The target is a cytochrome b5 heme-binding domain-containing protein from Rhabditida. Its largely helical site combines aromatic and aliphatic side chains with charged and polar ones. The structures and binding outcomes described here are all computed predictions, and none comes from an experiment.

Target sequence: MTLAELRKYDGVRDEHILFALNGTIYDVSRGRMFYGPGGPYGAMAGRDATRALGTMDVKDVRDEWDDHETLTSDQKETANEWEASFKYKYPTVGKLIREGDARTDYGGAVSAIPA

Starting 67-residue minibinder: SNEERARQALMPIARILLSKLFSSLKNGEISRSTFLSRLKIIVTIYVDLGVSKEDMEELVEEVRKEF

Folding the sequences together gives this model.
Amino acid sequence: MTLAELRKYDGVRDEHILFALNGTIYDVSRGRMFYGPGGPYGAMAGRDATRALGTMDVKDVRDEWDDHETLTSDQKETANEWEASFKYKYPTVGKLIREGDARTDYGGAVSAIPA
Amino acid sequence: SNEERARQALMPIARILLSKLFSSLKNGEISRSTFLSRLKIIVTIYVDLGVSKEDMEELVEEVRKEF
């Protein structure tokens, strides 16, 4: 799913709340109190949250593709620790892609690496 | 339960984040205001992830004593 597609899932335009973290999209809808409209972390809803969580500045989200090159190694490690933690509660629902990336793989139905 | 096992896995990760945060304050890398803001983020999100507030408070105190 692209950034433009992801933006819909902000708990307002759609009831689902998704965010991307390290390129993986997490469904955080069960955490609506925190990530939904009016919640303290609502700025990450429908966004790439990697920078926000890596810097612990929860409003630091970009409107355009973020390649994360300005994050320090410590900030990237912090984002990795957050991702390891989110995996214990929140299901994954896809990958963040650039427009024109490997979307055509859905037509192939190739089995992913086992869970 | 599987959620109880997830909380057991979460506490070591939370400790890593807290230790980095206390170290940054001690070394003068962040302000006290920034420290408190980040501390609240860590505690709040781990409570969302399923760690009790009491367990998070205890962990913060344990890490604080190391610094």

Each round mutates the best binder so far, called the parent sequence.

## Round 1: Val60→Ala

Val60, in binder helix 3, makes no lasting contact with the target. If Val60→Ala is made, the parent sequence is predicted to be matched as a binder. Alanine also stays clear of the target and is not carried forward.

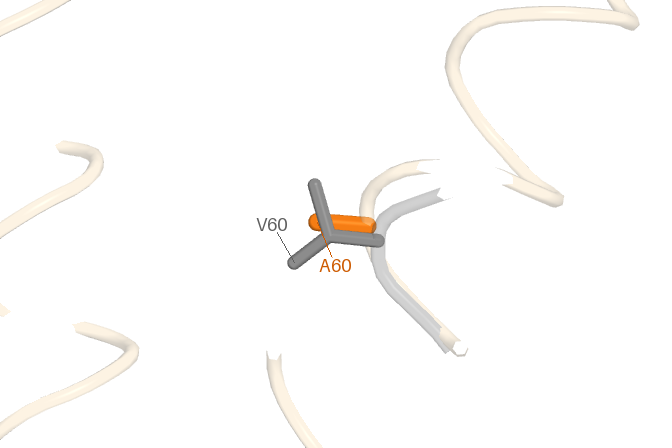
Val60→Ala, with the old side chain gray and the new one orange; target residues, blue in close-ups, are too distant to appear. Here and below, any dashes link polar atoms that lie close in one sampled model; the text follows the consensus of the predictions, so the two can differ.

## Round 2: Ser33→Glu

Ser33 lies in binder helix 2, outside the interface. The Ser33→Glu mutant is expected to bind much as the parent sequence does. The added charge finds no steady partner on the target, and serine stays.

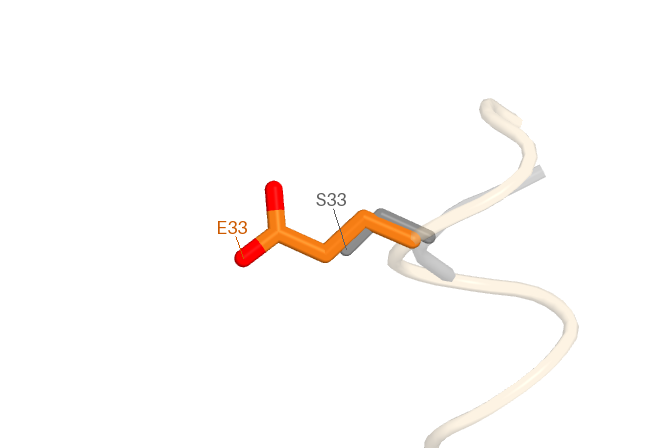
Ser33→Glu, with no target residue near enough to draw.

## Round 3: Ala9→Leu

Ala9, in binder helix 1, rests against target Tyr88. With Ala9→Leu included, the binder is predicted to track the parent sequence closely. Leucine still meets Tyr88, and binder Ala6 gains a backbone hydrogen bond to that residue, while binder Asp48 loses its packing against target Tyr90. The extra bulk brings no evident benefit and is not kept.

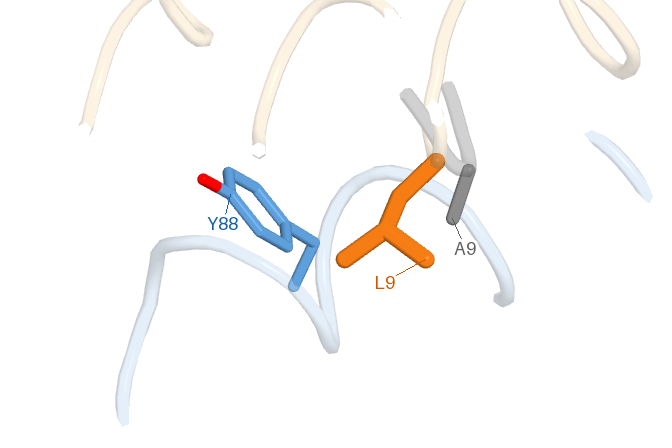
Ala9→Leu beside target Tyr88.

## Round 4: Ala6→Arg

Ala6, in binder helix 1, only grazes target Tyr88. If Ala6→Arg goes ahead, the parent sequence is predicted to be outperformed. Arginine's contact with Tyr88 is just as marginal, so the contacts do not explain the gain. Arg6 is carried forward.

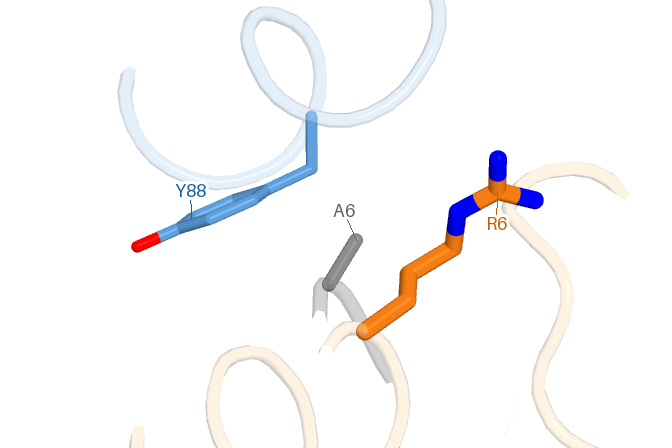
Ala6→Arg near target Tyr88.

## Round 5: Ala9→Gly

Binder Ala9 leans on target Tyr88, about one helical turn from the new arginine. The Ala9→Gly mutant is expected to bind more avidly than the parent sequence. Glycine hardly reaches Tyr88, but binder Arg6 now settles against it. Removing the methyl group may make room for arginine, whose long side chain suits an aromatic surface. Gly9 joins the parent sequence.

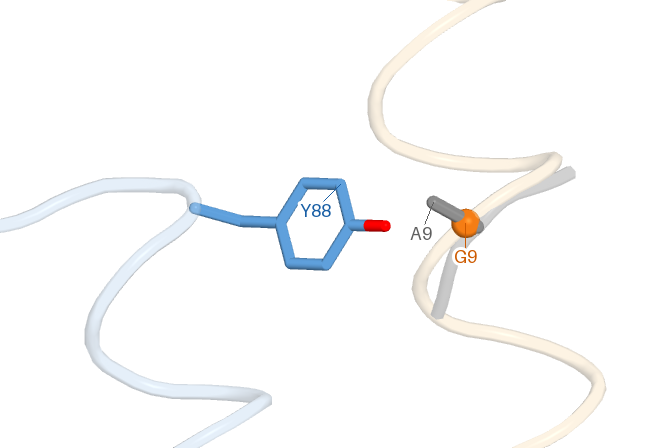
Ala9→Gly beside target Tyr88.

## Round 6: Tyr46→Phe

Tyr46, in binder helix 2, lies against target Trp82 and Ser85 and hydrogen-bonds to the serine. With Tyr46→Phe included, predicted binding stays close to that of the parent sequence. The ring keeps its packing without the hydrogen bond, suggesting that the hydroxyl is dispensable. Binder Lys20 also trades a salt bridge with target Glu81 for one with target Asp74. Tyrosine is retained.

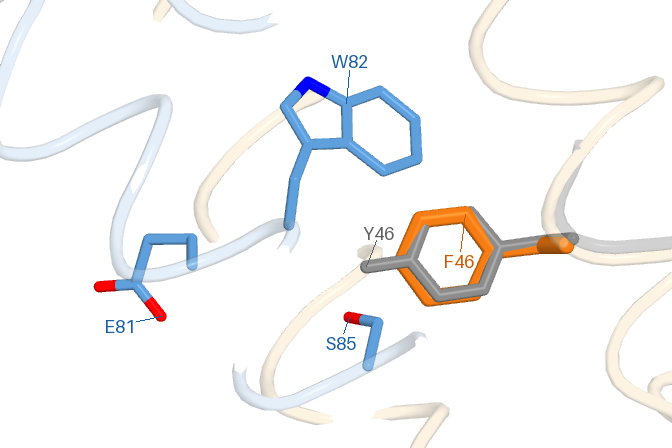
Tyr46→Phe with target Glu81, Trp82 and Ser85.

## Round 7: Ile16→Val, Ile42→Tyr, Tyr46→Phe

Ile16, in binder helix 1, contacts target Glu81. In binder helix 2, Ile42 meets target Met56 and Trp82, and Tyr46 meets target Trp82 and Ser85. If all three mutations go ahead, the parent sequence is predicted to be the better binder by far, and it stands.

The new side chains keep the same packing partners, but the hydrogen bond to Ser85 disappears. Binder Lys20 loses its salt bridge to target Glu81, and binder Asp48 its packing against target Tyr90. Since Phe46 alone is tolerated, crowding by Tyr42 or thinner packing by Val16 may be responsible.

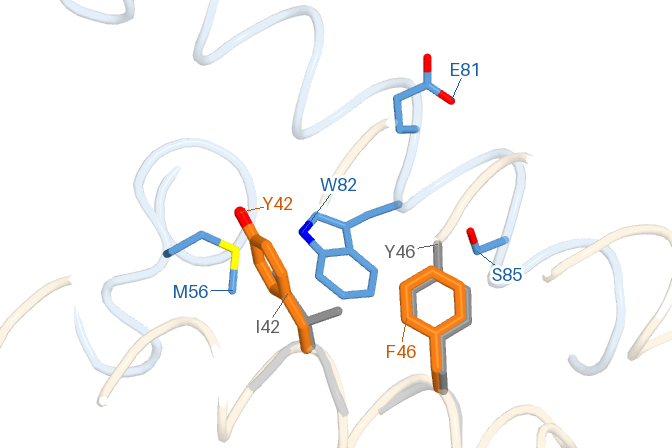
Tyr46→Phe and Ile42→Tyr with target Met56, Glu81, Trp82 and Ser85.

## Round 8: Ser33→Glu

Binder Ser33 remains free of steady target contacts now that Arg6 and Gly9 are present. The Ser33→Glu mutant is expected to bind about as well as the parent sequence. Glutamate again engages nothing on the target and is not adopted.

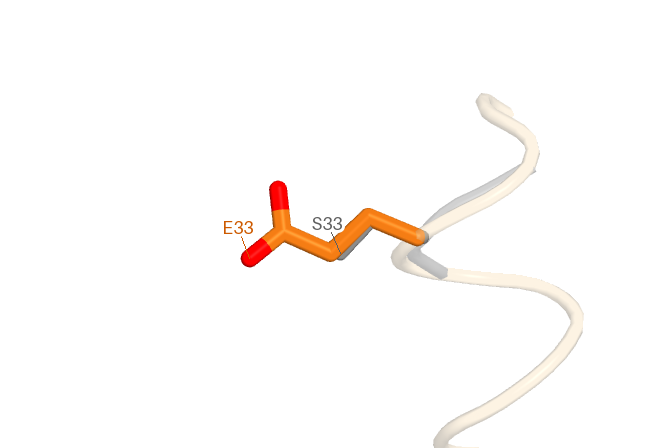
Ser33→Glu, with no target residue within drawing range.

## Round 9: Ile13→Tyr

Ile13, in binder helix 1, sits against target Glu81 and Ala84. As long as Ile13→Tyr is included, the binder is predicted to underperform the parent sequence. Tyrosine touches the same residues, while binder Lys20 switches from target Glu81 to Asp74. That switch is tolerated in round 6, so a poorer fit of the large ring seems the likelier cause. Isoleucine stays.

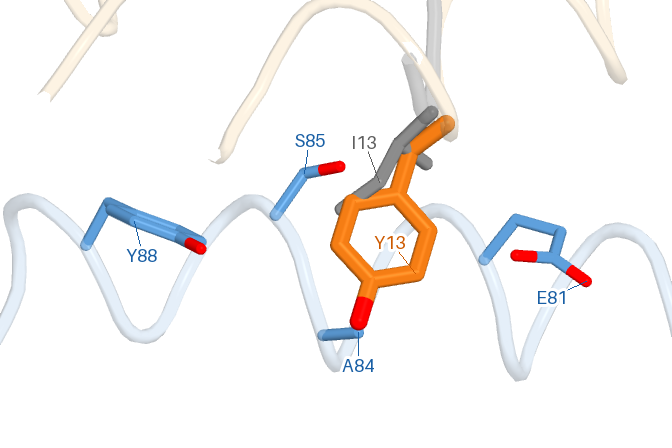
Ile13→Tyr with target Glu81, Ala84, Ser85 and Tyr88.

## Round 10: Ile45→Tyr, Tyr46→Leu, Leu49→Ser

All three positions lie in binder helix 2. Ile45 contacts target Tyr41, Trp82 and Phe86; Tyr46 contacts target Trp82 and Ser85; and Leu49 contacts target Ser85, Phe86, Lys89 and Tyr90. The triple mutant is expected to bind far less avidly than the parent sequence and is discarded.

Binder Tyr45 leaves target Tyr41, reaches Lys89 and hydrogen-bonds to Ser85. Binder Leu46 has no stable contact, and binder Ser49 keeps only target Lys89, with a hydrogen bond. Contacts also shift at binder Ile13, Leu17, Lys20 and Ile41. The new polar bonds probably cannot repay the lost hydrophobic packing, although no single mutation can be blamed.

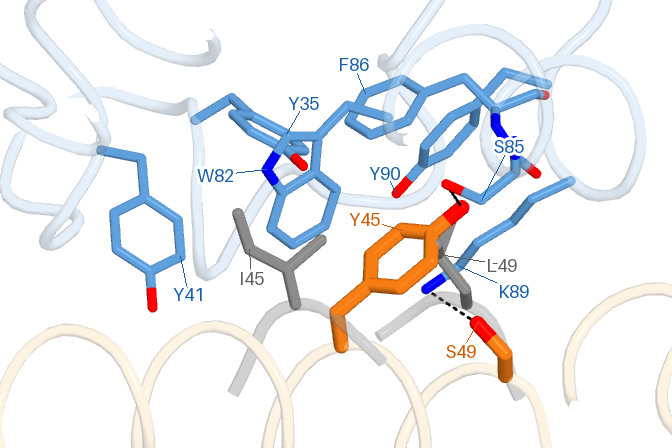
Ile45→Tyr and Leu49→Ser among target residues including Tyr41, Trp82, Ser85, Phe86 and Lys89.

## Round 11: Lys20→His, Asp48→Glu, Leu49→Lys

Lys20, in binder helix 1, forms salt bridges with target Glu77 and Glu81. In binder helix 2, Asp48 bonds to target Tyr35, Lys89 and Tyr90, while Leu49 covers the patch around target Phe86. With all three mutations included, the binder is predicted to fall far short of the parent sequence, which is kept.

The mutant cannot be placed reliably on the target, so its contacts are unknown. Weakened salt bridges, an overlong acid and a positive charge near target Lys89 are all possible contributors.

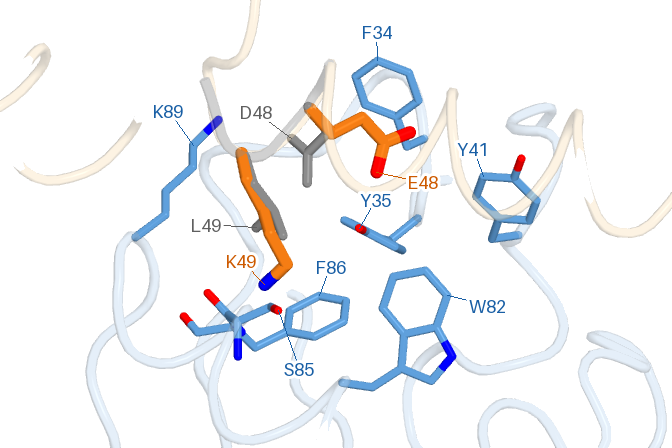
Asp48→Glu and Leu49→Lys overlaid on the earlier pose, with target residues including Phe34, Tyr35, Phe86 and Lys89.

## Round 12: Val60→Ala

Val60, in binder helix 3, still lies away from the target. The Val60→Ala mutant is expected to bind much like the current parent sequence. Alanine adds no contact, and valine remains.

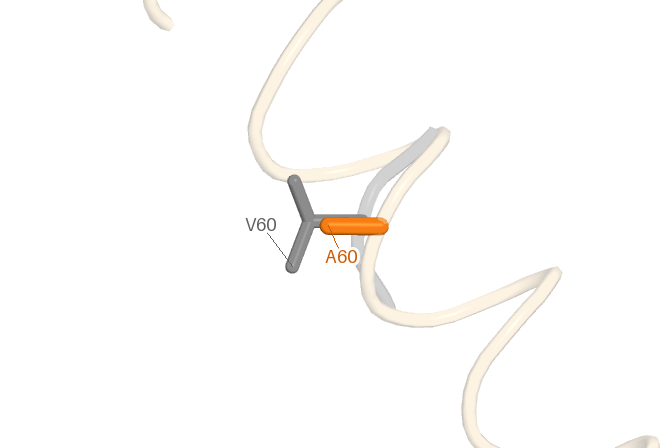
Val60→Ala, with no target residue close enough to show.

## Round 13: Gly9→Trp

Binder Gly9 only brushes target Tyr88. If Gly9→Trp goes ahead, the parent sequence is predicted to remain the better binder. Tryptophan lies against Tyr88 and hydrogen-bonds to the backbone of target Ala84, and binder Lys20 gains a salt bridge to target Asp74. These additions do not explain the decline, though so large a ring may be costly to accommodate. Glycine is kept.

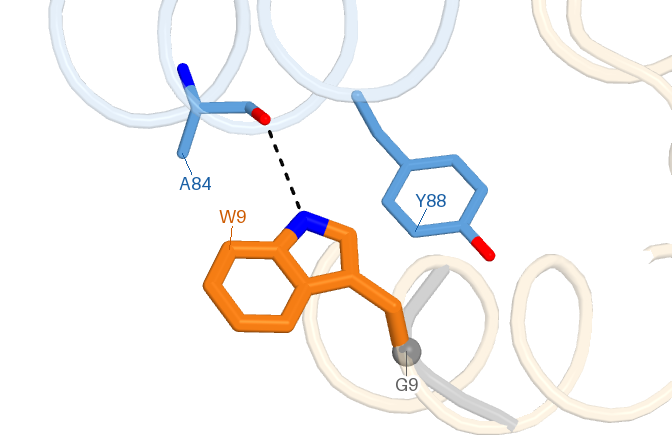
Gly9→Trp with target Ala84 and Tyr88.

## Round 14: Arg5→Val, Lys40→Gly, Ile45→Val

Arg5, in binder helix 1, grazes target Tyr88, and Lys40, in binder helix 2, grazes target Tyr41. Binder Ile45 nestles among target Tyr41, Trp82 and Phe86. The triple mutant is expected to bind less avidly than the parent sequence and is dropped.

Val5 loses touch with the target, Gly40 stays marginal, and Val45 keeps the same aromatic partners. Valine may fill that space less fully, or glycine may loosen helix 2, but the effects cannot be separated.

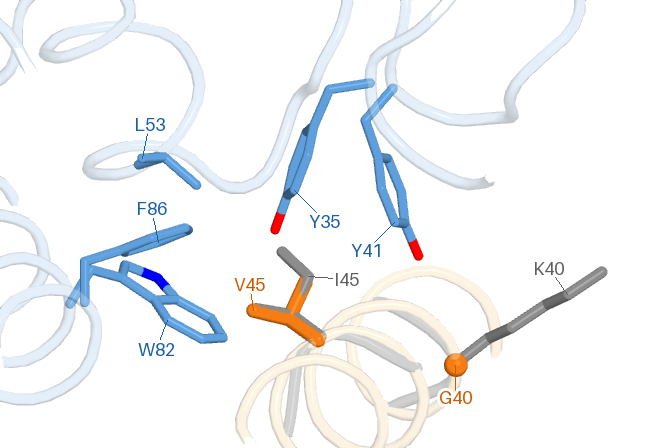
Ile45→Val and Lys40→Gly with target Tyr35, Tyr41, Leu53, Trp82 and Phe86.

## Round 15: Arg5→Leu, Ile16→Asn, Thr44→Ile

Binder Arg5 skims target Tyr88, binder Ile16 rests on target Glu81, and Thr44 in binder helix 2 meets target Phe34 and Tyr41. As long as these mutations are included, the binder is predicted to underperform the parent sequence, so none is kept.

Leu5 and Ile44 preserve the earlier contacts, while Asn16 replaces packing with a hydrogen bond to Glu81. A bond that competes with water may be a poor exchange, though the other mutations could also contribute.

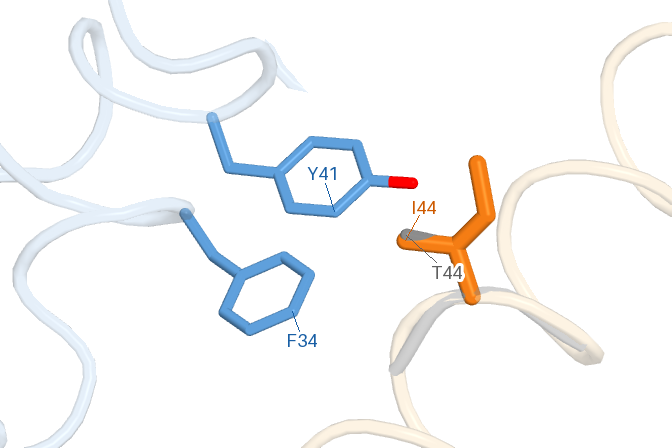
Thr44→Ile with target Phe34 and Tyr41.

## Round 16: Asp48→Tyr

Binder Asp48 sits against target Phe34, Tyr35 and Tyr90 and hydrogen-bonds to both tyrosines. It also holds target Lys89 through a salt bridge and a backbone hydrogen bond. If Asp48→Tyr is made, the parent sequence is predicted to be much the better binder.

Tyrosine contacts target Met33 and Phe34 and keeps the backbone bond, but the carboxylate's bonds vanish. Binder Thr44 also shifts from packing against target Tyr41 to hydrogen-bonding with it. A bulky neutral ring apparently cannot replace the compact acid, which stays.

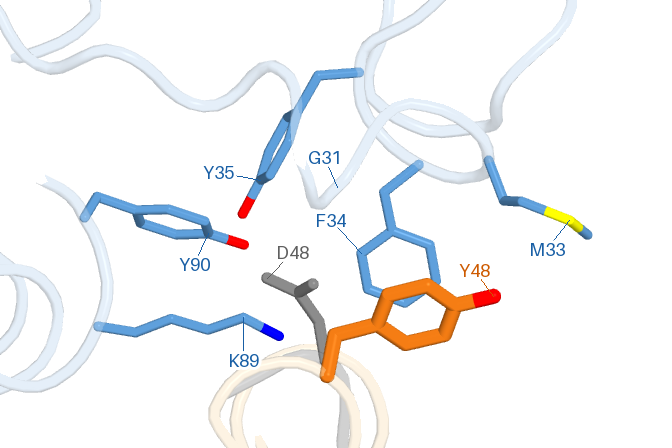
Asp48→Tyr with target Gly31, Met33, Phe34, Tyr35, Lys89 and Tyr90.

## Round 17: Asn2→Met, Pro12→Ala, Ser33→Glu

Asn2 and Pro12 in binder helix 1, like Ser33 in helix 2, have no persistent target contact. The triple mutant is expected to bind more avidly than the parent sequence, and all three mutations are carried forward.

None of the new residues engages the target, so contacts offer no explanation. Replacing proline could steady helix 1, but that change is not isolated, and Ser33→Glu alone makes little difference.

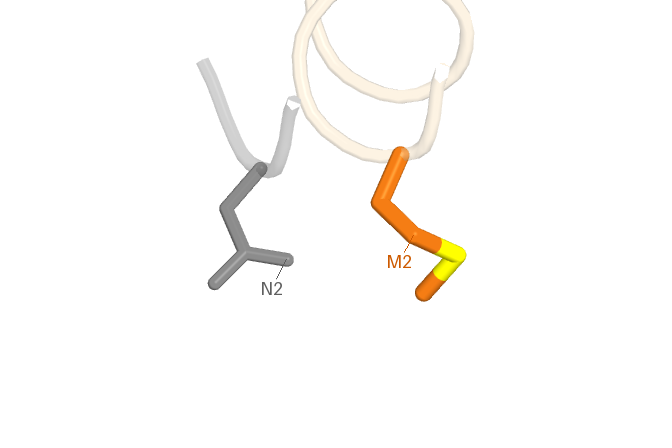
Asn2→Met, with the old binder overlaid on the new pose and no target residue in range.

## Round 18: Tyr46→Phe, Glu57→Leu, Val60→Ala

Binder Tyr46 contacts target Trp82 and Ser85, whereas Glu57 and Val60 lie off the interface in binder helix 3. With these mutations included, the binder is predicted to keep level with the parent sequence, which is retained. Phe46 again preserves packing without the hydrogen bond, consistent with the ring mattering most. Binder Ile13 gains contact with target Ser85, and the helix 3 positions remain uninvolved.

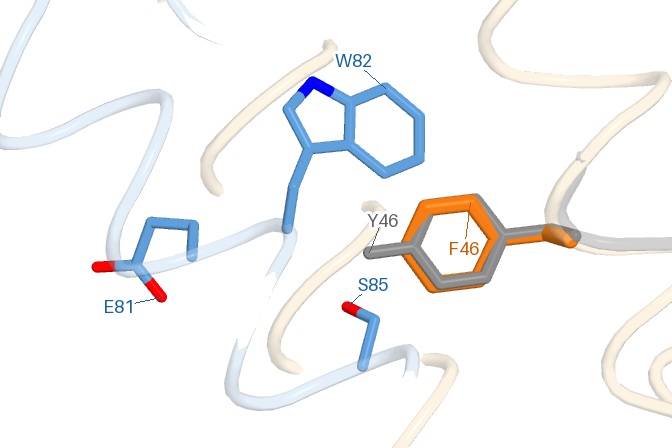
Tyr46→Phe beside target Glu81, Trp82 and Ser85.

## Round 19: Glu57→Asp

Glu57, in binder helix 3, has no regular partner on the target. If Glu57→Asp goes ahead, the parent sequence is predicted to be matched. The shorter acid is likewise out of contact and is not adopted.

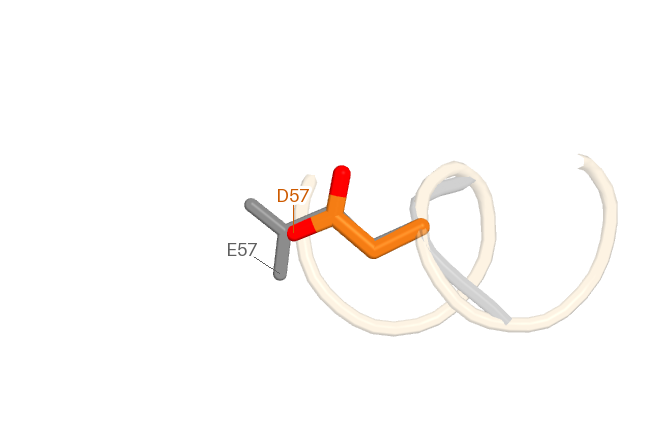
Glu57→Asp, with no target residue near enough to appear.

## The resulting design and the target's preferences

The best design comes from round 17 and carries Asn2→Met, Ala6→Arg, Ala9→Gly, Pro12→Ala and Ser33→Glu. It is predicted to bind far better than the starting design, with a confidently modelled interface.

Final sequence: SMEERRRQGLMAIARILLSKLFSSLKNGEISRETFLSRLKIIVTIYVDLGVSKEDMEELVEEVRKEF

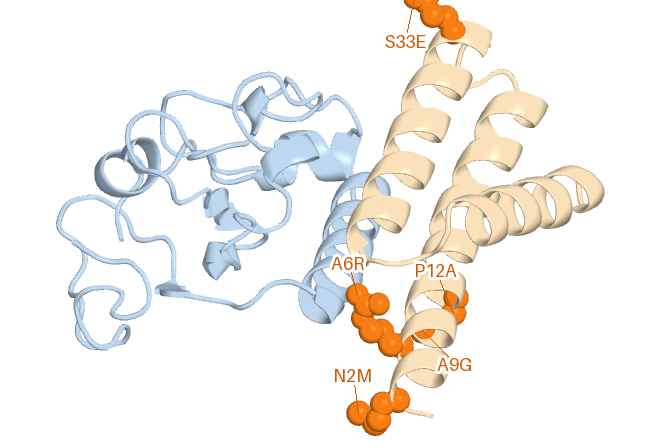
The final complex, with the target pale blue, the binder pale orange and side chains that differ from the start as orange spheres.

The predictions favor a hydrophobic face on binder helices 1 and 2. Leu10, Ile13, Ile16 and Leu17 follow the target from Thr78 to Tyr88, while binder Ile41, Ile42, Ile45 and Leu49 cover the region around target Tyr41, Trp82 and Phe86. Binder position 46 accepts tyrosine or phenylalanine, and position 48 is best served by aspartate, linking target Tyr35, Lys89 and Tyr90. Binder Lys20 complements target Glu77 and Glu81, and Arg6 with Gly9 is the favored binder pairing beside target Tyr88.

The predictions disfavor tryptophan at binder position 9, tyrosine at 13 or 48, and the tested combinations that resize or add polarity to the hydrophobic face. Mutations at 57 and 60 make little difference. Overall, they favor preserving the central packing and the Asp48 network while refining the periphery.